# A minibinder and its interface with an Alphaproteobacteria toxin

Our target is a toxin from Alphaproteobacteria.

Target sequence: MSSGDAGPYRLAPRALDDLDDIWRFSAETWSIEQADRYIDELERVFEMIAAMPTLARERSEFTPPVRIHVHESHLIIYTIAAGYIAILRLLGGRQDWVSVLKAADL

Starting minibinder: MSKEEAEELEKAYVKGAKSVAKEWEKDIEEARKAGDKKWEREIEREANKAFEGPLEMAEFLGFPKFAKVAEEWLEKMAALR

Predicted starting complex, target first:
Amino acid sequence: MSSGDAGPYRLAPRALDDLDDIWRFSAETWSIEQADRYIDELERVFEMIAAMPTLARERSEFTPPVRIHVHESHLIIYTIAAGYIAILRLLGGRQDWVSVLKAADL
Amino acid sequence: MSKEEAEELEKAYVKGAKSVAKEWEKDIEEARKAGDKKWEREIEREANKAFEGPLEMAEFLGFPKFAKVAEEWLEKMAALR
Repeated sequence: MSSGDAGPYRLAPRALDDLDDIWRFSAETWSIEQADRYIDELERVFEMIAAMPTLARERSEFTPPVRIHVHESHLIIYTIAAGYIAILRLLGGRQDWVSVLKAADL
Repeated sequence: MSKEEAEELEKAYVKGAKSVAKEWEKDIEEARKAGDKKWEREIEREANKAFEGPLEMAEFLGFPKFAKVAEEWLEKMAALR
């Protein structure tokens, strides 16, 4: 009944897979505790994005147009849907994310 | 919301706003390198507008550190004119 009542974001299936990959990498690299903390941190970032969805510039050079929020070493790719924020992907900054987004593999 | 929860949320807002400002700066620099002065002025105007709402929200929520980030950005954008 708390901030979840404003539940204004949803992760697409690919974004859920991305989030799981981030958790696994973090758990293997650091610890389960650190991985859990980072996922919690990302969820707070999703809440911030949903509160101010137009703060990041819309990038019309991609199809469909997306907004990109950078957090630590990850890019949060999202769009504004009717009544919620659709989080499409969570990509690493070292990946060729431009090619991923231009291939429309969302 | 507890005091501790509010502080953590404000930290996320501050960090997010700084990250967004950095990306706007990259976009402005790219417009300058392209030599497209019309694009540069438009993107600077959009960047300034992007932070006006966040300042209002920061004051409403009582997030003074977040308000300061938004104010500093708006002052920075005003100085470019």

Every structure and binding change here is predicted by a computational model, and none is measured.

## Around the target's M52 and L55

Here's what W24Q+F51L does to our first reference, the starting binder: it sharply lowers predicted affinity. In the reference, W24 on helix 1 hydrogen-bonds to the backbone of target L55 and lies against target R57, while F51 on helix 2 meets that same leucine. With both rings gone, the model cannot place the binder reliably, and we can't say which loss matters more.

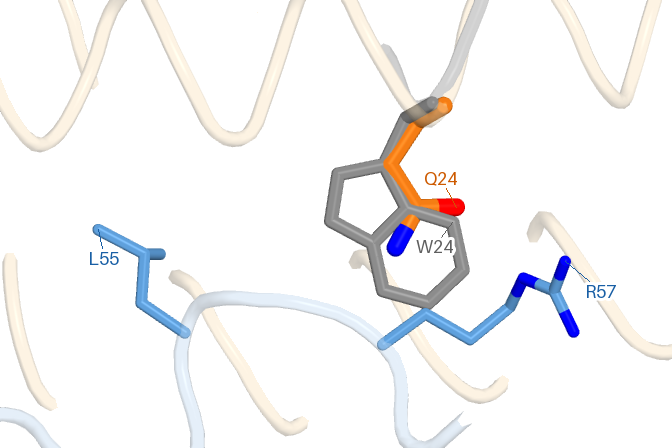
W24Q is overlaid on the earlier pose near target L55 and R57, with the old side chain gray, the new one orange and target residues blue. Only one of the repeated predictions is pictured each time, with dashes for its possible hydrogen bonds; only those that persist from model to model count as bonds in the text.

The A12L+A50Y variant is predicted to be a much weaker binder than the reference. Binder A12, on helix 1, only grazes target R44, and binder A50, on helix 2, sits against target L55. A tyrosine may not fit there, but with two mutations and no dependable structure, that is a guess.

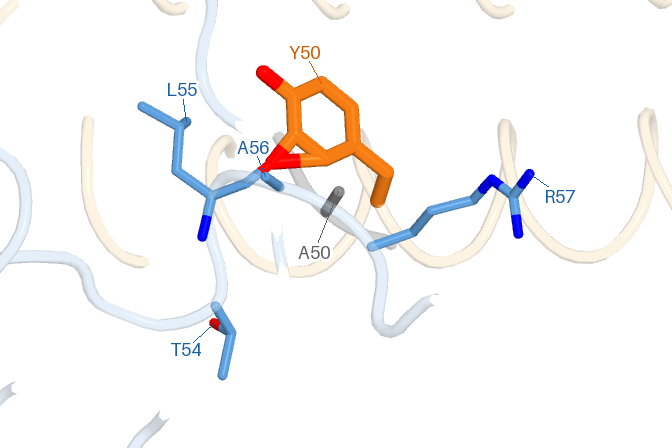
A50Y is shown with target T54, L55, A56 and R57.

We try P54R, and binding drops steeply, per the model. This helix 2 proline rests on target M52, and the arginine variant has no settled binding position. A long, charged side chain probably suits this nonpolar spot poorly.

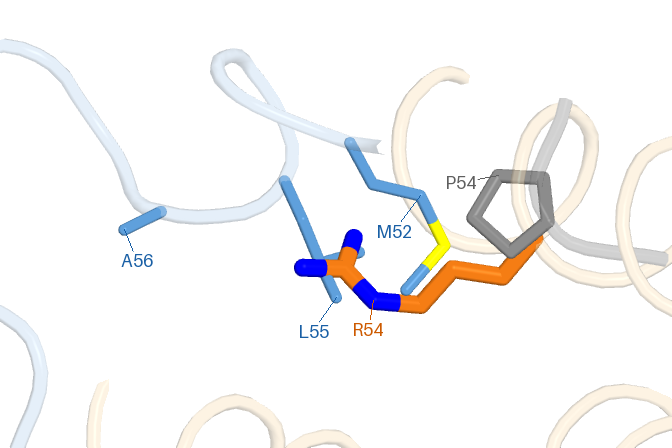
P54R is overlaid on the earlier pose beside target M52, L55 and A56.

## Along the binder's first helix

Our annotation for A12F+K15N: about neutral for predicted affinity. Where alanine hardly reached, binder F12 covers E41, R44 and V45 on the target's helix. But N15 makes no lasting contact, giving up the lysine's salt bridges to target E41 and E72 and its contact with target H71. A gain and a loss may be cancelling, and we keep the reference.

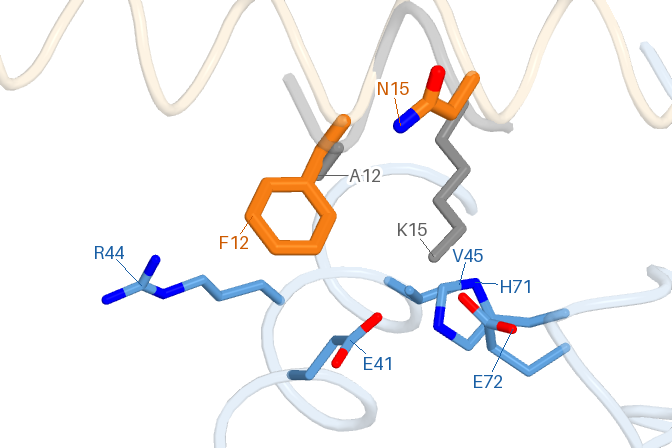
A12F+K15N is shown with target E41, R44, V45, H71 and E72.

For the binder in complex with the target, D27E is predicted to be a strongly affinity-reducing change. Binder D27 forms a salt bridge with target R57. Glutamate keeps the charge and adds just one methylene, yet the modelled complex becomes uncertain. This suggests that the position depends on reach as well as charge.

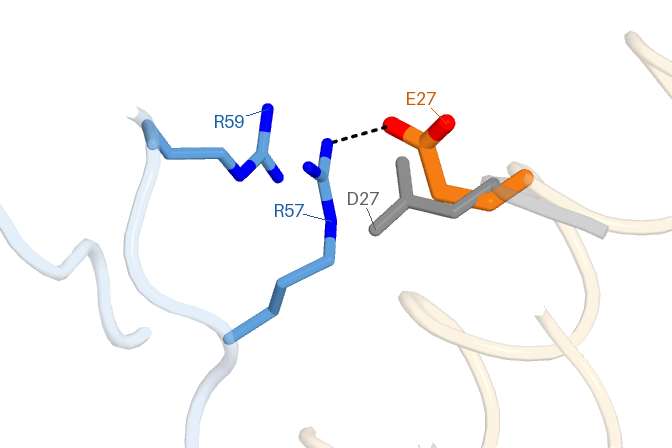
D27E appears beside target R57 and R59.

Here's what Y13D+F51H does: it greatly lowers computed affinity. Binder Y13 lies across target M48 and M52, and binder F51 touches target L55. The variant cannot be placed with confidence. Both mutations bring more polar groups to hydrophobic partners, a plausible cost that we can't divide between them.

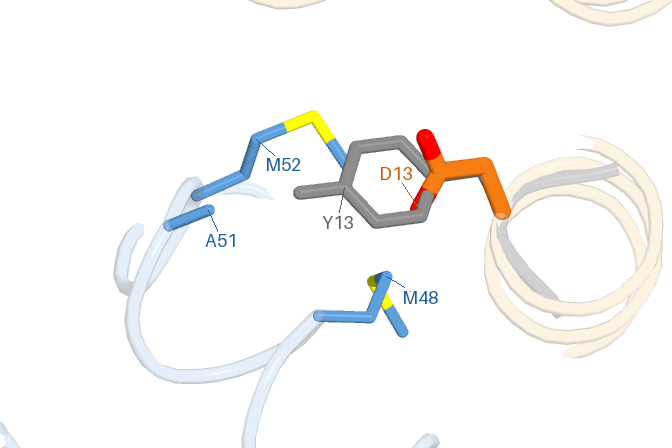
Y13D is overlaid on the earlier pose with target M48, A51 and M52.

The A12I variant is predicted to be a far stronger binder than the reference. Alanine just brushed target R44, whereas isoleucine nestles against both R44 and V45, although binder K15 loses contact with target H71. The branched hydrocarbon likely fills space beside the valine and the nonpolar stem of the arginine. We carry A12I forward as the reference.

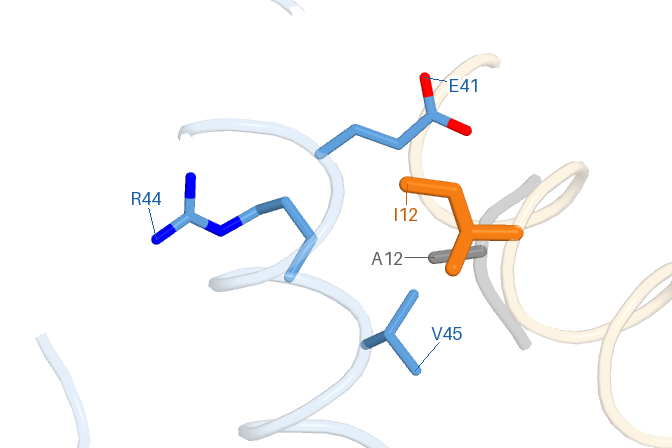
A12I is shown with target E41, R44 and V45.

We try W24Q on this new reference, and modelled binding falls a long way. Glutamine only skims target L55, losing the tryptophan's backbone hydrogen bond and its contact with target R57. Binder D27 also loses a salt bridge to target R59, and binder P54 its contact with target L55. So W24 matters in its own right, perhaps because its ring supplies a hydrogen-bond donor and a broad surface together.

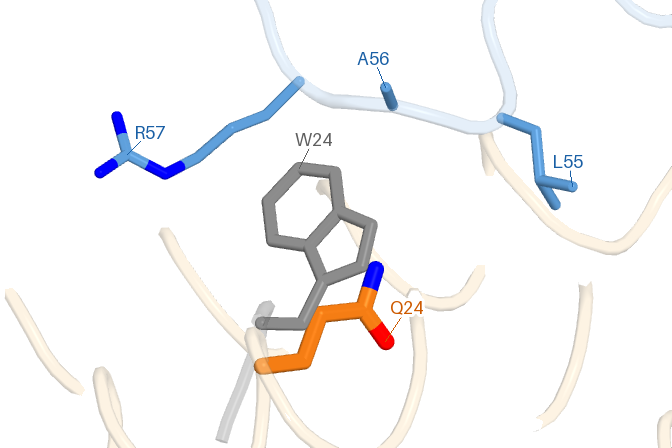
W24Q appears with target L55, A56 and R57.

For Y13W, the prediction reads: affinity-reducing. Tryptophan keeps the tyrosine's contacts with target M48 and M52 and adds target A51, but binder M57 loses that same alanine. The bigger ring may simply displace its neighbour, though the contacts don't fully explain the decline.

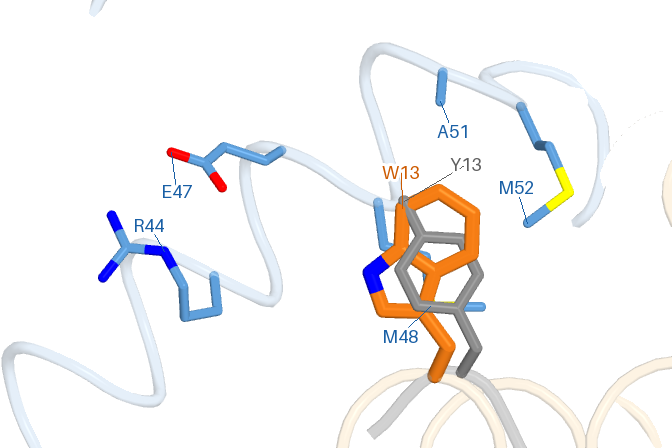
Y13W is shown among target R44, E47, M48, A51 and M52.

## Facing the target's loop, from M52 to R59

In the modelled complex, A50L+P54F is a heavily affinity-reducing change. On the reference's helix 2, A50 touches target L55, and P54 touches target M52 and L55. Enlarging both leaves no trustworthy arrangement of the two proteins. The replacements are hydrophobic, like their partners, so crowding is the likelier problem.

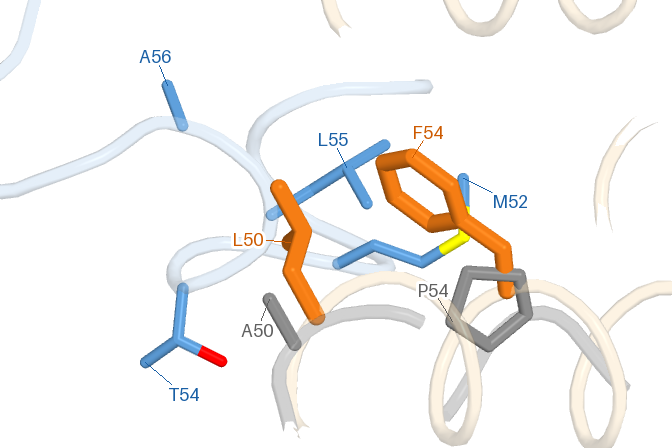
A50L+P54F is overlaid on the earlier pose near target M52, T54, L55 and A56.

Here's what Y13Q+E46D does to the binder: it cuts expected affinity severely. We remove the ring that covers target M48 and M52, and shorten a helix 2 glutamate that scarcely reaches target R57. The ring is the more natural suspect, but the mutations come together and yield no reliable complex to inspect.

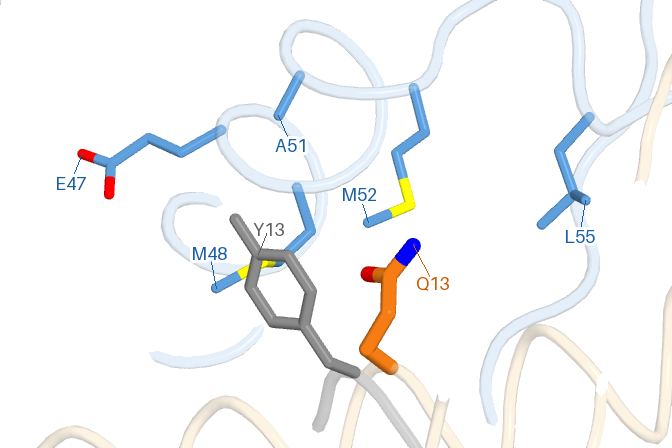
Y13Q appears with target E47, M48, A51, M52 and L55.

The E23D variant is about level with the reference in predicted binding. Binder E23, on helix 1, pairs with target R59 and leans on target V70; aspartate only grazes these and target I68. The hydrogen bond from binder S19 to the V70 backbone goes, as does binder D27's bridge to R59, while binder V20 gains target A56. The contacts don't make clear why these losses cost so little. We keep E23.

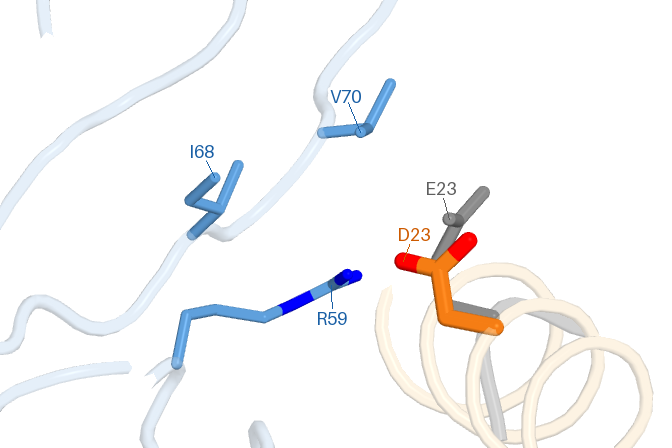
E23D is shown with target R59, I68 and V70.

We try V20A+I43L, and binding rises, per the model. On helix 1, alanine still meets target L55, as valine did. On helix 2, leucine settles against target R57, where the reference's isoleucine has no consistent contact. An easier fit at 20 or better reach at 43 could be responsible, and both mutations go into the reference.

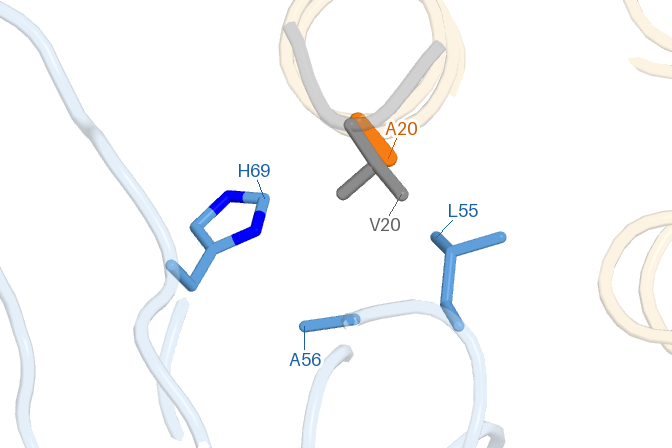
V20A appears beside target L55, A56 and H69.

Our annotation for A17L+L43E: affinity-reducing, as computed. Binder L17, on helix 1, makes fuller contact with target L55 than alanine did. Binder E43 trades leucine's packing against target R57 for a salt bridge, and binder D27 gains packing against that arginine too. These contacts look attractive and don't explain the outcome, although crowding or the cost of burying a charge might.

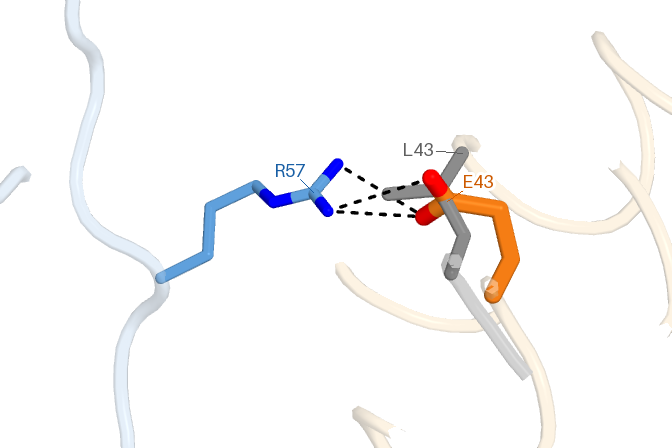
L43E is shown with target R57.

## From the target's helix across to its loop

For the bound complex, I12F+E23R is predicted to reduce affinity greatly. Binder F12 keeps target R44 and V45 and adds E41, and binder Y13 picks up target A51. Binder R23 still touches target V70, but now puts a positive charge close to target R59. Repulsion is a reasonable explanation, though the loss of isoleucine may contribute.

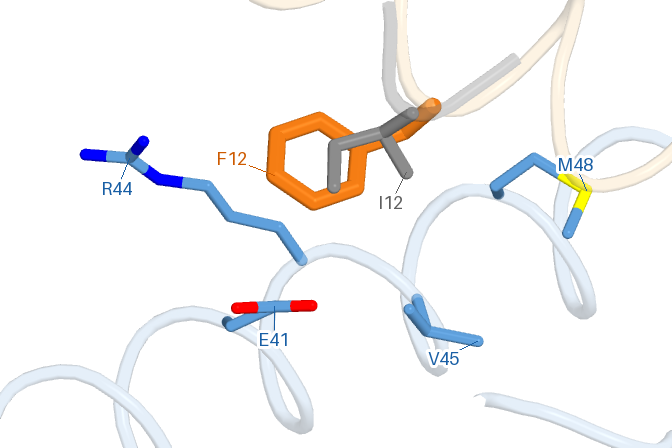
I12F appears with target E41, R44, V45 and M48.

Here's what P54A does: it raises predicted affinity. Proline pressed against target M52, while alanine only brushes M52 and L55, and binder D27 loses its bridge to target R59. The contacts don't account for a gain. Proline, however, lacks the backbone NH that a helix uses for hydrogen bonding, so alanine may steady helix 2 while staying small. P54A joins the reference.

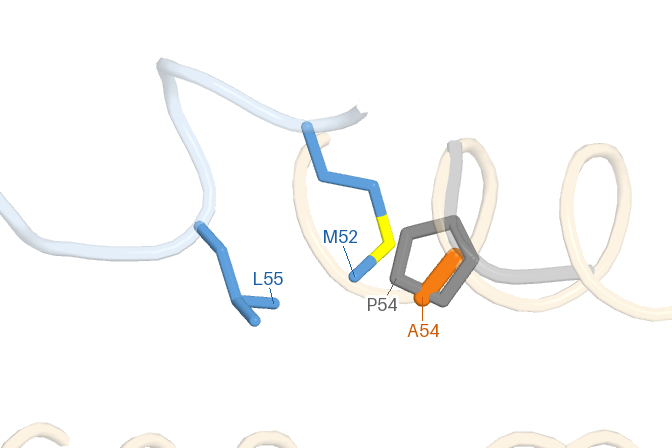
P54A is shown beside target M52 and L55.

The G16R+W39Y variant is expected to bind much more weakly than the reference. Binder G16, on helix 1, lies just within reach of target M48, L55 and H69, and W39, on helix 2, just within reach of target R57. The model finds no convincing placement for the variant. There may be no room for arginine at 16, but neither mutation is tested alone.

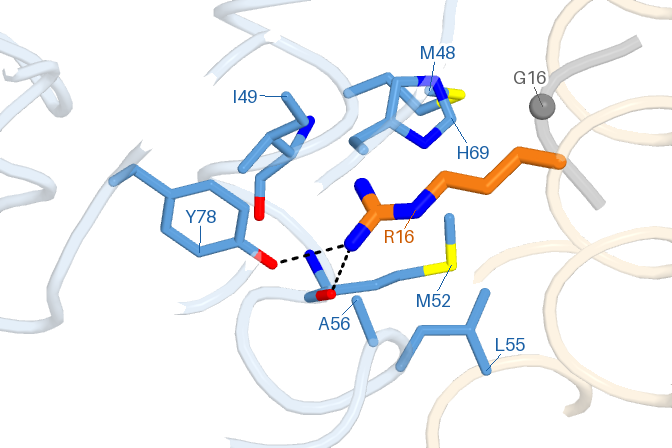
G16R is shown among target M48, I49, M52, L55, A56, H69 and Y78.

We try I12L+A20Y, and computed binding drops sharply. Binder L12 keeps target V45 but loses R44. Binder Y20 retains target L55 and reaches A56 and H69, hydrogen-bonding to the histidine, and binder A54 gains contact with target L55. Meanwhile, binder S19 and E23 both lose their hold on target V70. The tyrosine may push helix 1 off that strand, and the changed branching at 12 may also cost something.

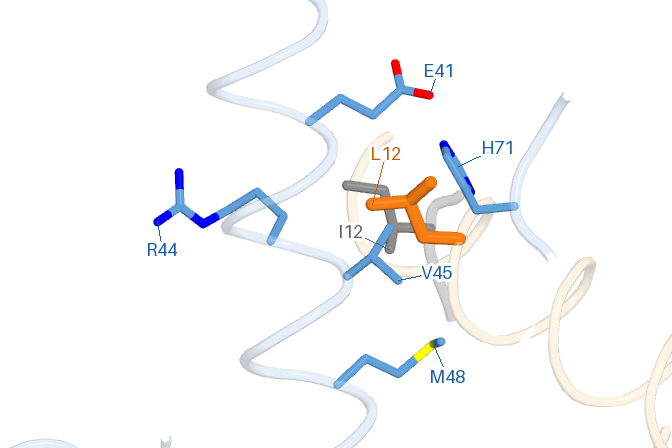
I12L appears with target E41, R44, V45, M48 and H71.

For F51Y, the prediction reads: essentially affinity-neutral. Either ring on helix 2 rests against target L55, so the added hydroxyl seems to be tolerated without helping. The reference keeps F51.

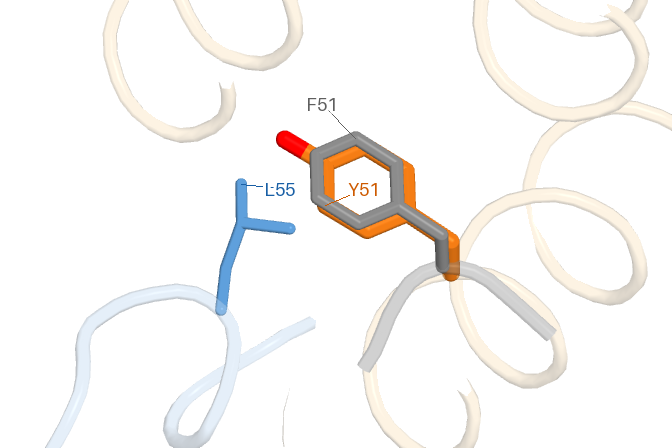
F51Y is shown with target L55.

## The interface as a whole

The top-ranked design carries A12I+V20A+I43L+P54A. It is predicted to bind far better than the start, and its interface is modelled with confidence.

Final sequence: MSKEEAEELEKIYVKGAKSAAKEWEKDIEEARKAGDKKWERELEREANKAFEGALEMAEFLGFPKFAKVAEEWLEKMAALR

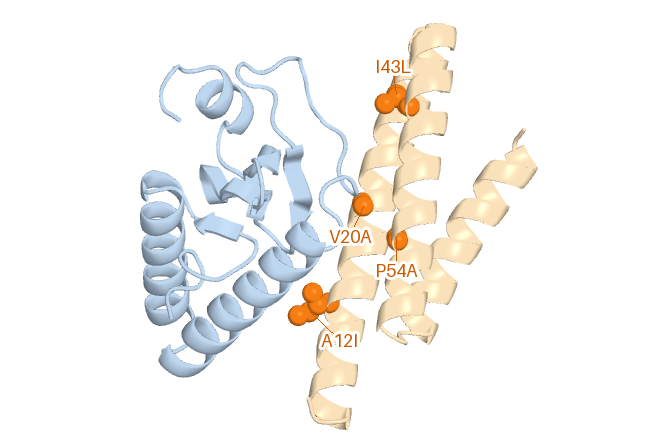
The whole final complex shows the target in pale blue and the binder in pale orange, with the side chains of A12I+V20A+I43L+P54A as orange spheres.

So what does this target want? Along the binder's helix 1, the predictions favor isoleucine at 12 against target R44 and V45, tyrosine at 13 over target M48 and M52, tryptophan at 24 bonding to the backbone of target L55, and a short acid at 27 paired with target R57. Position 23, near target R59, accepts either acid. Binder K15 and S19 add polar links to target E72 and V70, though their individual value is untested.

Around the target's loop, the predictions favor nonpolar contact: phenylalanine or tyrosine at binder position 51 for target L55, with binder M57 and F66 covering target M52. They favor alanine at binder position 54 and, as a pair, alanine at 20 with leucine at 43.

They disfavor replacing binder Y13 or W24 and lengthening D27. Variants with bulky side chains at 16, 17, 20, 50 or 54, or a positive charge facing target R59, also rank lower, although most of that evidence comes from paired mutations.